The target was a DNA-directed RNA polymerase.

Target sequence: MFYLIDVKEKVGVEAQKIKENIRESIEESLEATHTREENGIFLGVTEIKKVGESGDILPEKPEIYFNVEYTALFFQPVPGEILYGTVVDVAEFGPFVRIGPIDALAHISQITAEKMTYNPQQDVIASKDNKLVIQAGDMAIACVANASISKDRMRVNLTMRADGLGLLKWLSKEKAKKKAEKGEAEGKETKAAKKGK

Starting nanobody, numbered sequentially along its chain: QVQLVESGGALVQPGGSLRLSCAASGFIPSFPKERWYRQAPGKEREWVAYIRPDWDIISYEDSVKGRFTISRDDARNTVYLQMNSLKPEDTAVYYCAKLRVGLPVKRYVSWGQGTQVTVSS

Structure prediction before any mutation:
Amino acid sequence: MFYLIDVKEKVGVEAQKIKENIRESIEESLEATHTREENGIFLGVTEIKKVGESGDILPEKPEIYFNVEYTALFFQPVPGEILYGTVVDVAEFGPFVRIGPIDALAHISQITAEKMTYNPQQDVIASKDNKLVIQAGDMAIACVANASISKDRMRVNLTMRADGLGLLKWLSKEKAKKKAEKGEAEGKETKAAKKGK
Amino acid sequence: QVQLVESGGALVQPGGSLRLSCAASGFIPSFPKERWYRQAPGKEREWVAYIRPDWDIISYEDSVKGRFTISRDDARNTVYLQMNSLKPEDTAVYYCAKLRVGLPVKRYVSWGQGTQVTVSS
């Protein structure tokens, strides 16, 4: 999920990095100091609302500290969340689905109840009968199974093993198949009525 | 456009080693997955290895497992294939490839020119 947070805090700016436009220096400092662990991925400052006119100097640091009020954009996937994304790659362990700023993995066992197999020659993942195929460029609807965040990266695991999840092309074919089965049942009923006459 | 240049192919004896390099230049898309392929004379191009460093995923074709190692130098935008315990069956032109999804929404593959590896016996 993408979300905005309003923050009031003291922001340290290295004296040698202070620019003519102090707001630009503050944005750079915030982008350099935010971590992924507290609120997910910091994507940037959307607005600086207020900057204190004076800065505080600490004896042990070369930084000048300003009171700043700002709004920041974060990305934090949450287990159970339903997401849209494009398959950007497939691999032995499953498809990678781009969900905003990151690529998340749907493990190959988490795609369908049917066994899926990676074909490295064709660079696709397919069911045994080739009726279900995943390749780069496909659009997927998936659920966040879990997310782990470290200082350097976020890894999100997805599942598509639930009703209403999977590739959009599969869901469209399922709807068309159900319409055709209704038409076949109506056709069989009509054919059986003719024969009974 | 991304440009890919393979290098490091040579003639070696069985049991020998080579290190192939794939340097990327030009427009480099944010595709973290990088692949090596090979093509022997009269055969179809076959996948050898890939690396996806954002997930610490590395995978190898069965016949090269334990002998080949793929790695990446992000600072130089270069992918390496270290080939050890080479066999005559490894004789091929080796290619690196990068995949992207573009407009229209399809997968597109950029290929290098290839580098020849010959294992004599």
């Amino acid at each position: 999920m993408f979300y905005l947070i309003d923050v009031k805090e003291k922001v340290g700016v290295e004296a040698q990095k202070i620019k003519e436009n102090i707001r630009e220096s503050i944005e750079e400092s915030l982008e350099a100091t935010h971590t992924r662990e507290e609120n997910g991925i910091f994507l940037g400052v959307t607005e600086i609302k207020k900057v204190g006119e004076s800065g505080d100097i600490l004896p042990e640091k070369p930084e000048i500290y300003f009171n700043v009020e700002y709004t920041a954009l974060f990305f934090q996937p949450v287990p159970g969340e339903i997401l849209y994304g494009t398959v950007v790659d497939v691999a032995e362990f499953g498809p990678f689905v781009r969900i905003g700023p990151i690529d998340a993995l749907a493990h190959i066992s988490q795609i369908t109840a049917e066994k899926m197999t990676y074909n490295p020659q064709q660079d696709v993942i397919a069911s045994k009968d080739n009726k279900l195929v995943i390749q780069a460029g496909d659009m997927a609807i998936a659920c966040v199974a879990n997310a782990s965040i470290s200082k350097d990266r976020m890894r999100v695991n997805l599942t598509m093993r639930a009703d209403g999840l999977g590739l959009l092309k599969w869901l469209s074919k399922e709807k068309a198949k159900k319409k055709a089965e209704k038409g076949e049942a109506e056709g069989k009923e009509t054919k059986a009525a003719k024969k009974g006459k | 456009q991304v440009q890919l240049v393979e290098s490091g192919g040579a003639l070696v004896q069985p049991g020998g080693s080579l290190r192939l390099s794939c340097a990327a230049s030009g427009f480099i898309p944010s595709f973290p997955k990088e692949r090596w392929y090979r093509q022997a004379p009269g055969k179809e191009r076959e996948w050898v290895a890939y690396i996806r460093p954002d997930w610490d995923i590395i995978s190898y074709e069965d016949s090269v497992k334990g002998r080949f190692t793929i790695s990446r130098d992000d600072a130089r935008n270069t992918v390496y294939l270290q080939m050890n315990s080479l066999k005559p069956e490894d004789t091929a032109v080796y290619y690196c490839a990068k995949l992207r999804v573009g407009l229209p929404v399809k997968r597109y593959v950029s290929w290098g020119q290839g580098t020849q590896v010959t294992v004599s016996s």

All structures and binding outcomes described here were predicted by computation, and none was measured in an assay.

## Design 1: p.Arg52Tyr

Binder Arg52, in CDR2, formed salt bridges with target Asp89 and Asp103 and lay against Phe96. The p.Arg52Tyr variant was predicted to bind less strongly than the running best, here the starting nanobody. It could not be placed reliably on the target, leaving the cause unclear.

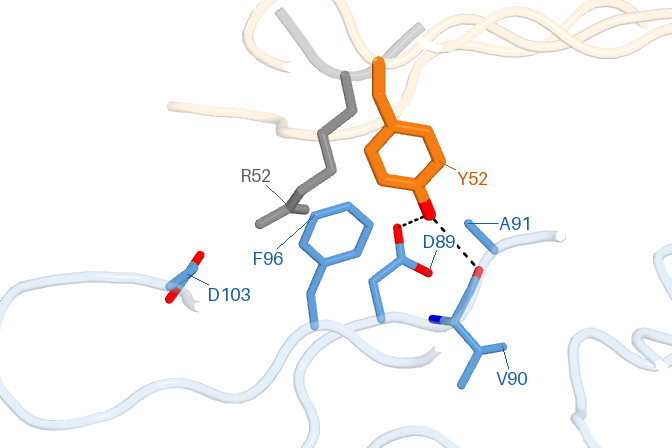
The p.Arg52Tyr site, with the old side chain gray, the new one orange and target residues, including Asp89, Phe96 and Asp103, blue. Throughout, dashed lines are the polar contacts of just the one model drawn; the text follows the consensus of the predictions, so the two can differ.

## Design 2: p.Tyr50Leu

Binder Tyr50, in CDR2, rested on target Ala91. When p.Tyr50Leu was applied, predicted binding went down. No dependable arrangement emerged; leucine may have been a poor substitute for the broad aromatic ring.

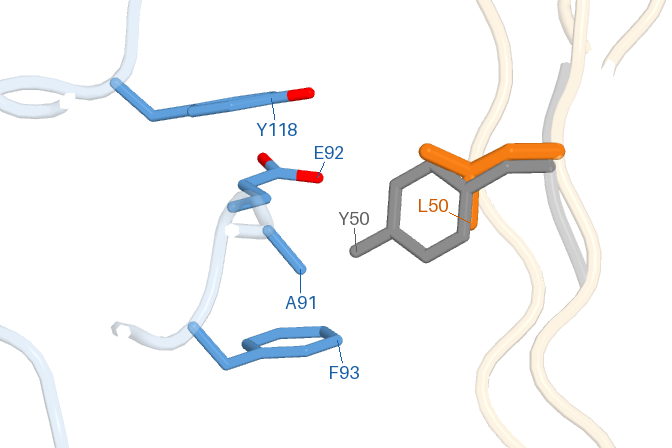
The p.Tyr50Leu site near target Ala91, Glu92 and Phe93.

## Design 3: p.Arg52Phe

Mutation p.Arg52Phe removed the binder charge that paired with target Asp89 and Asp103. The prediction: essentially no change in binding. Phe52 lay against target Asp89 and Phe96, suggesting that ring packing could offset the lost salt bridges. The starting nanobody remained the running best.

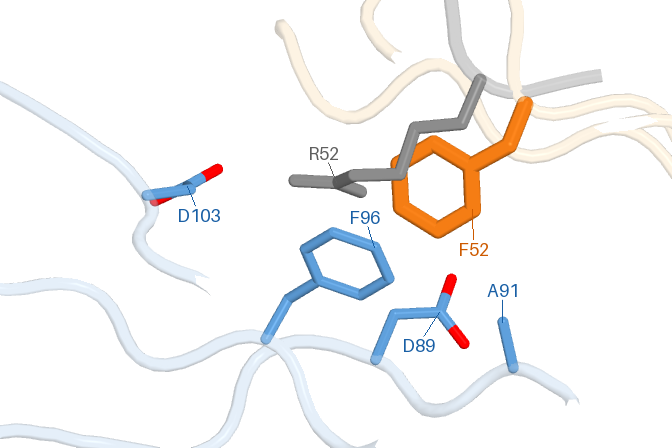
The p.Arg52Phe site near target Asp89, Phe96 and Asp103.

## Design 4: p.Arg107Trp

Binder Arg107, in CDR3, touched target Ala136. With p.Arg107Trp, the modelled hold on the target loosened. The binding geometry was uncertain, but a bulky neutral ring may have suited nearby target Asp89 and Asp123 less than a flexible cation.

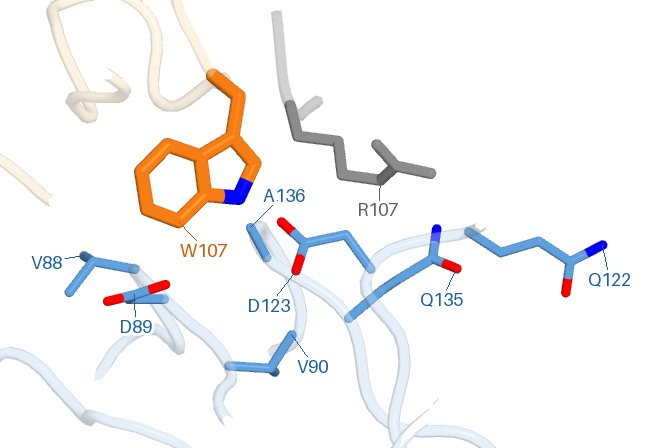
The p.Arg107Trp site near target Asp89, Asp123 and Ala136.

## Design 5: p.Pro53Trp

The backbone of binder Pro53, in CDR2, hydrogen-bonded to target Arg153. The computed affinity of p.Pro53Trp came out behind the running best. No convincing complex formed; proline's rigidity had perhaps helped shape the loop.

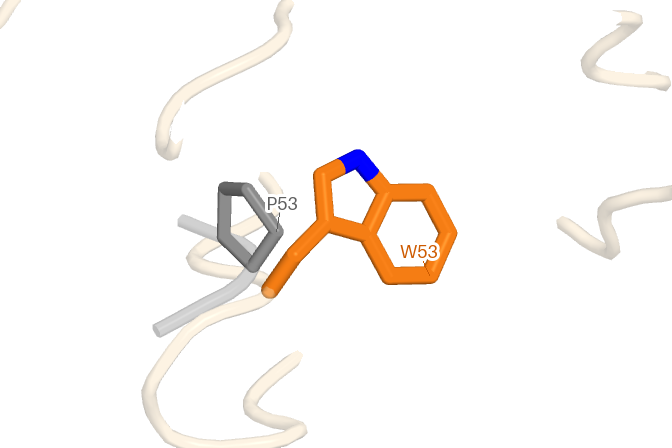
The p.Pro53Trp site, with no target residue close enough to draw.

## Design 6: p.Lys33Tyr and p.Trp55Arg

Binder Lys33, in CDR1, formed a salt bridge with target Asp89, while binder Trp55, in CDR2, covered target Phe96, Ala104, Leu105 and Arg155 through Asn157. The variant carrying p.Lys33Tyr and p.Trp55Arg was predicted to bind far less strongly than the running best. Its placement was unresolved. Losing the charge pair, the aromatic packing or both could have been responsible.

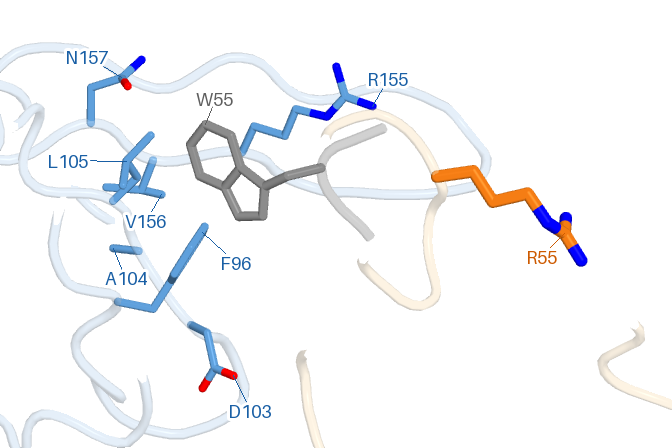
The p.Trp55Arg site, overlaid on the earlier design's pose, near target Phe96, Leu105 and Arg155.

## Design 7: p.Ser59Lys

Binder Ser59, in CDR2, hydrogen-bonded to target Glu92. When p.Ser59Lys was introduced, expected binding fell. No trustworthy contacts could be assigned. Although lysine complements glutamate in charge, it may have fitted less well than a small hydroxyl.

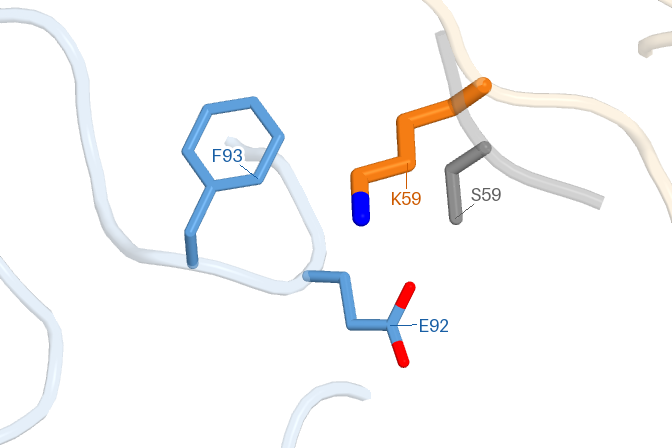
The p.Ser59Lys site near target Glu92 and Phe93.

## Design 8: p.Pro32Ile

Binder Pro32, in CDR1, only grazed target Asp103. The prediction for p.Pro32Ile: a better binder, which became the running best. Ile32 brushed target Val88, Asp89, Arg98 and Asp103. Binder Leu99 and Val105 gained packing against target Asp89 and Thr86, respectively, while binder Arg35 lost its bonds to Asp89 and Val90. The benefit may have come from a resettling of the interface.

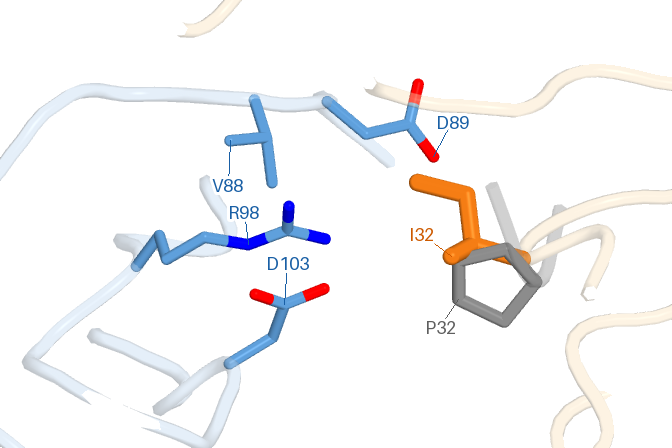
The p.Pro32Ile site near target Val88, Asp89, Arg98 and Asp103.

## Design 9: p.Ile32Lys and p.Ser59Asn

Binder Ile32 lightly touched the target around Arg98, and binder Ser59 bonded to target Glu92. With p.Ile32Lys and p.Ser59Asn, the predicted hold loosened greatly. The model gave no reliable orientation. Repulsion from Arg98 or a disturbed Glu92 bond was plausible, but the effects could not be separated.

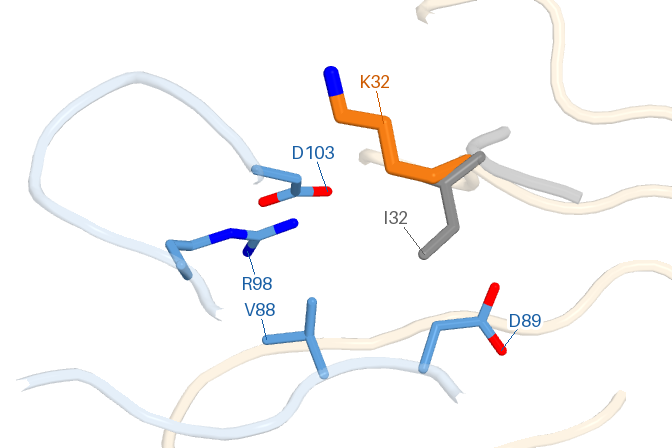
The p.Ile32Lys site near target Asp89, Arg98 and Asp103.

## Design 10: p.Ile57Leu

Binder Ile57, in CDR2, leaned on target Phe93. The computed affinity of p.Ile57Leu came out ahead of the running best, and the mutation was kept. Leu57 reached both Phe93 and Phe96, while binder Tyr50 gained contact with target Phe93 and binder Val105 with target Val88. Branching farther from the backbone probably suited this aromatic patch.

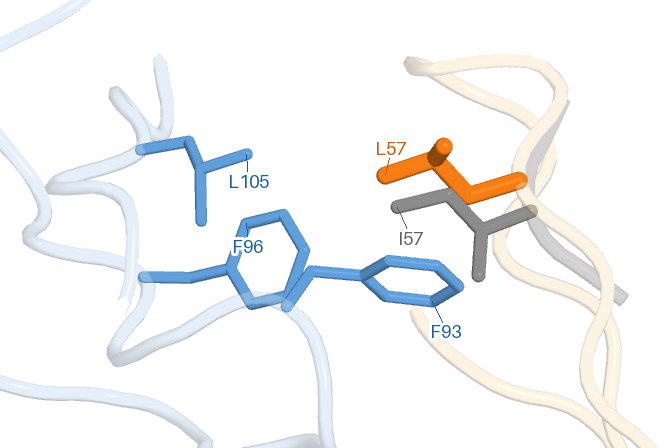
The p.Ile57Leu site near target Phe93, Phe96 and Leu105.

## Design 11: p.Arg52Tyr

Binder Arg52 still paired with target Asp89 and Asp103. Now accompanied by Ile32 and Leu57, p.Arg52Tyr gave a variant predicted to bind more strongly than the running best, which it replaced. Tyr52 hydrogen-bonded to target Asp89 and met Ala91, Phe93 and Phe96, while binder Gly102 and Val105 engaged target Arg98. Tyrosine apparently combined polar bonding with aromatic packing. Since the same mutation had lost ground in Design 1, its value seemed to depend on the intervening changes.

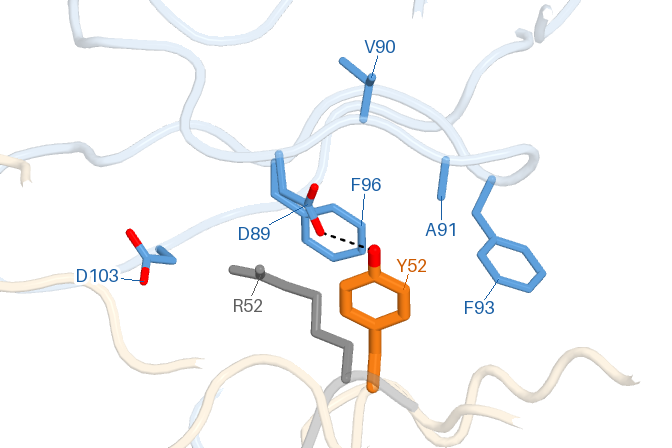
The p.Arg52Tyr site near target Asp89, Ala91, Phe93 and Phe96.

## Design 12: p.Leu57Ile and p.Val105Pro

Binder Leu57 touched target Phe93, and binder Val105, in CDR3, spanned target Thr86, Val88 and Arg98. When p.Leu57Ile and p.Val105Pro were applied, predicted binding dropped sharply. Ile57 retained Phe93, but Pro105 kept only Thr86. Reduced CDR3 packing may have contributed, although neither mutation was isolated here.

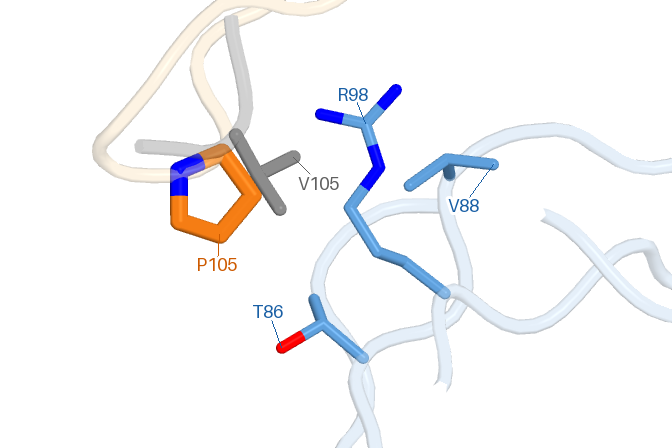
The p.Val105Pro site near target Thr86, Val88 and Arg98.

## Design 13: p.Trp55Glu

Binder Trp55 lay across target Phe96, Ala104, Leu105 and Arg155. The prediction for p.Trp55Glu: a worse binder. Glu55 retained only Phe96. Despite the nearby arginine, a carboxylate apparently could not replace a large ring on this mostly nonpolar surface.

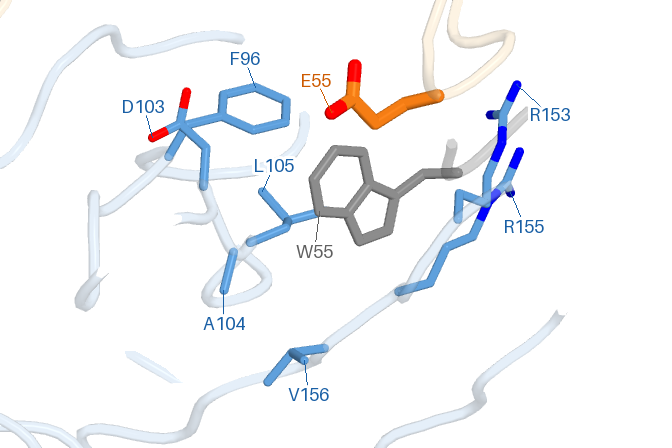
The p.Trp55Glu site near target Phe96, Leu105 and Arg155.

## Design 14: p.Lys33Arg and p.Arg35Trp

In the binder's CDR1, Lys33 paired with target Asp89, while Arg35 had no persistent target contact. With p.Lys33Arg and p.Arg35Trp, the modelled hold tightened, and both were carried forward. Arg33 preserved the salt bridge and Trp35 found no lasting partner, so the contacts neither explained the gain nor singled out either mutation.

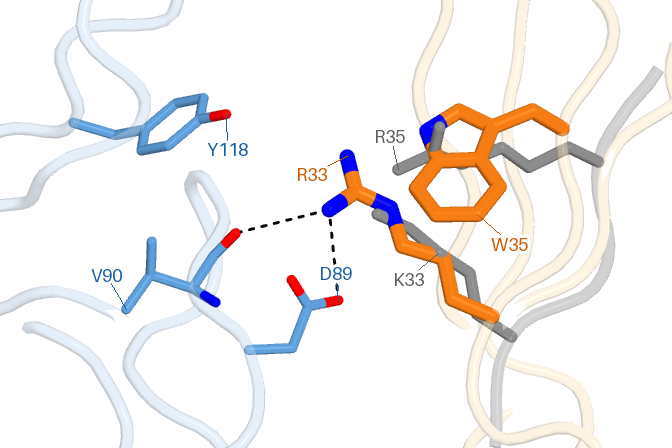
The p.Lys33Arg and p.Arg35Trp sites with target Asp89, Val90 and Tyr118.

## Design 15: p.Asp54Glu

Binder Asp54, in CDR2, hydrogen-bonded through its backbone to target Arg155. The computed affinity of p.Asp54Glu came out about even with the running best, so Asp54 stayed. Glu54 kept that bond and added a salt bridge to target Arg36 and contacts with Arg153 and Met154. The cost of ordering and desolvating the longer side chain perhaps cancelled these additions.

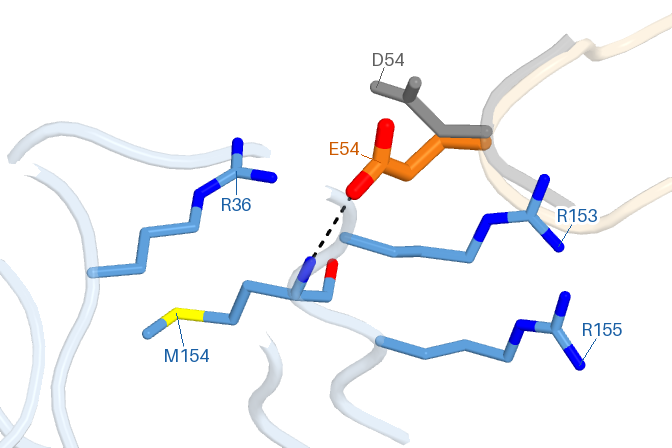
The p.Asp54Glu site near target Arg36, Arg153, Met154 and Arg155.

## Design 16: p.Leu57Ile

Binder Leu57 rested against target Phe93. The variant with p.Leu57Ile alone was predicted to bind less strongly than the running best. Ile57 still touched Phe93, but binder Ser59 no longer did, again suggesting that leucine's shape supported neighboring contacts.

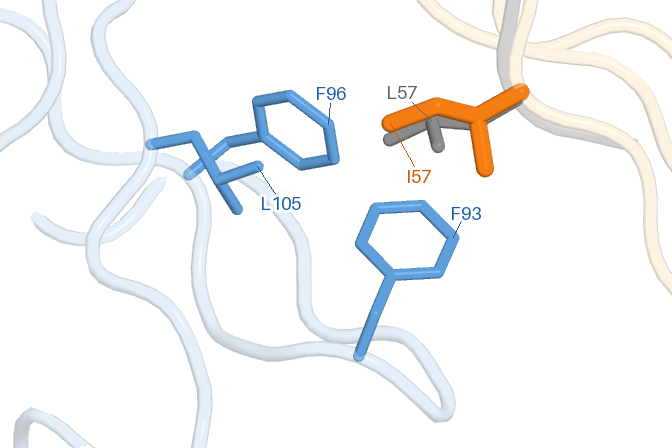
The p.Leu57Ile site near target Phe93, Phe96 and Leu105.

## Design 17: p.Trp55Ile

Binder Trp55 covered target Phe96, Ala104, Leu105 and Arg155 through Asn157. When p.Trp55Ile was applied, predicted binding fell steeply. Ile55 packed against Phe96 alone, with a backbone hydrogen bond to Arg155. Hydrophobicity without tryptophan's breadth seemed insufficient.

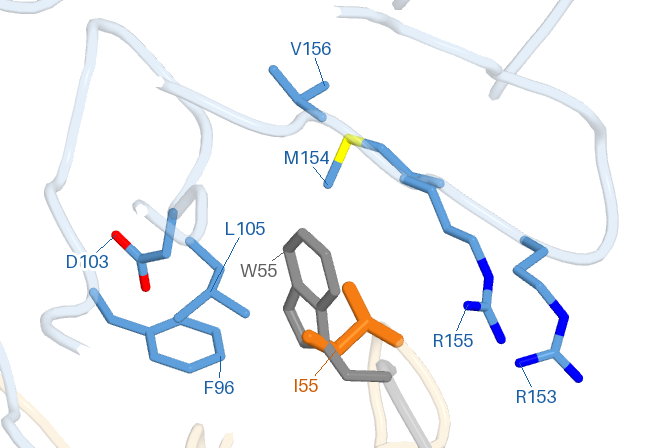
The p.Trp55Ile site near target Phe96, Leu105 and Arg155.

## What the predictions favored

Design 14 was the overall best, predicted to bind far better than the starting nanobody. It carried p.Pro32Ile, p.Lys33Arg, p.Arg35Trp, p.Arg52Tyr and p.Ile57Leu.

Final sequence: QVQLVESGGALVQPGGSLRLSCAASGFIPSFIREWWYRQAPGKEREWVAYIYPDWDLISYEDSVKGRFTISRDDARNTVYLQMNSLKPEDTAVYYCAKLRVGLPVKRYVSWGQGTQVTVSS

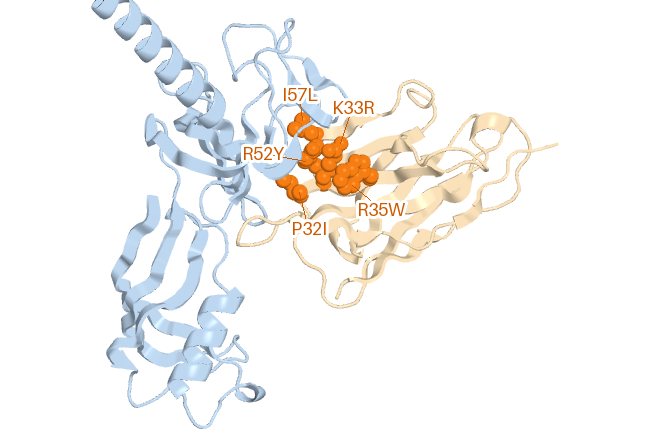
The final complex, with the target pale blue, the binder pale orange and side chains differing from the start as orange spheres.

The predictions favored aromatic and nonpolar CDR2 side chains over target Ala91, Phe93, Phe96 and Leu105: tryptophan at binder position 55, tyrosine at 50, leucine at 57 and, once Ile32 and Leu57 were present, tyrosine at 52. Around this core, a cation at binder position 33 paired with target Asp89, binder Asp56 with target Arg153 and Arg155, and binder Ser59 with target Glu92. In CDR3, binder Val101 and Val105 covered target Val88 and Arg98, while binder Arg107 also reached Asp89.

The predictions argued against smaller or charged replacements for binder Trp55, leucine at 50, isoleucine at 57, lysine at 59 and tryptophan at 53 or 107. Lys32, Tyr33, Arg55, Asn59 and Pro105 appeared only in disfavored pairs, so their individual effects remained uncertain.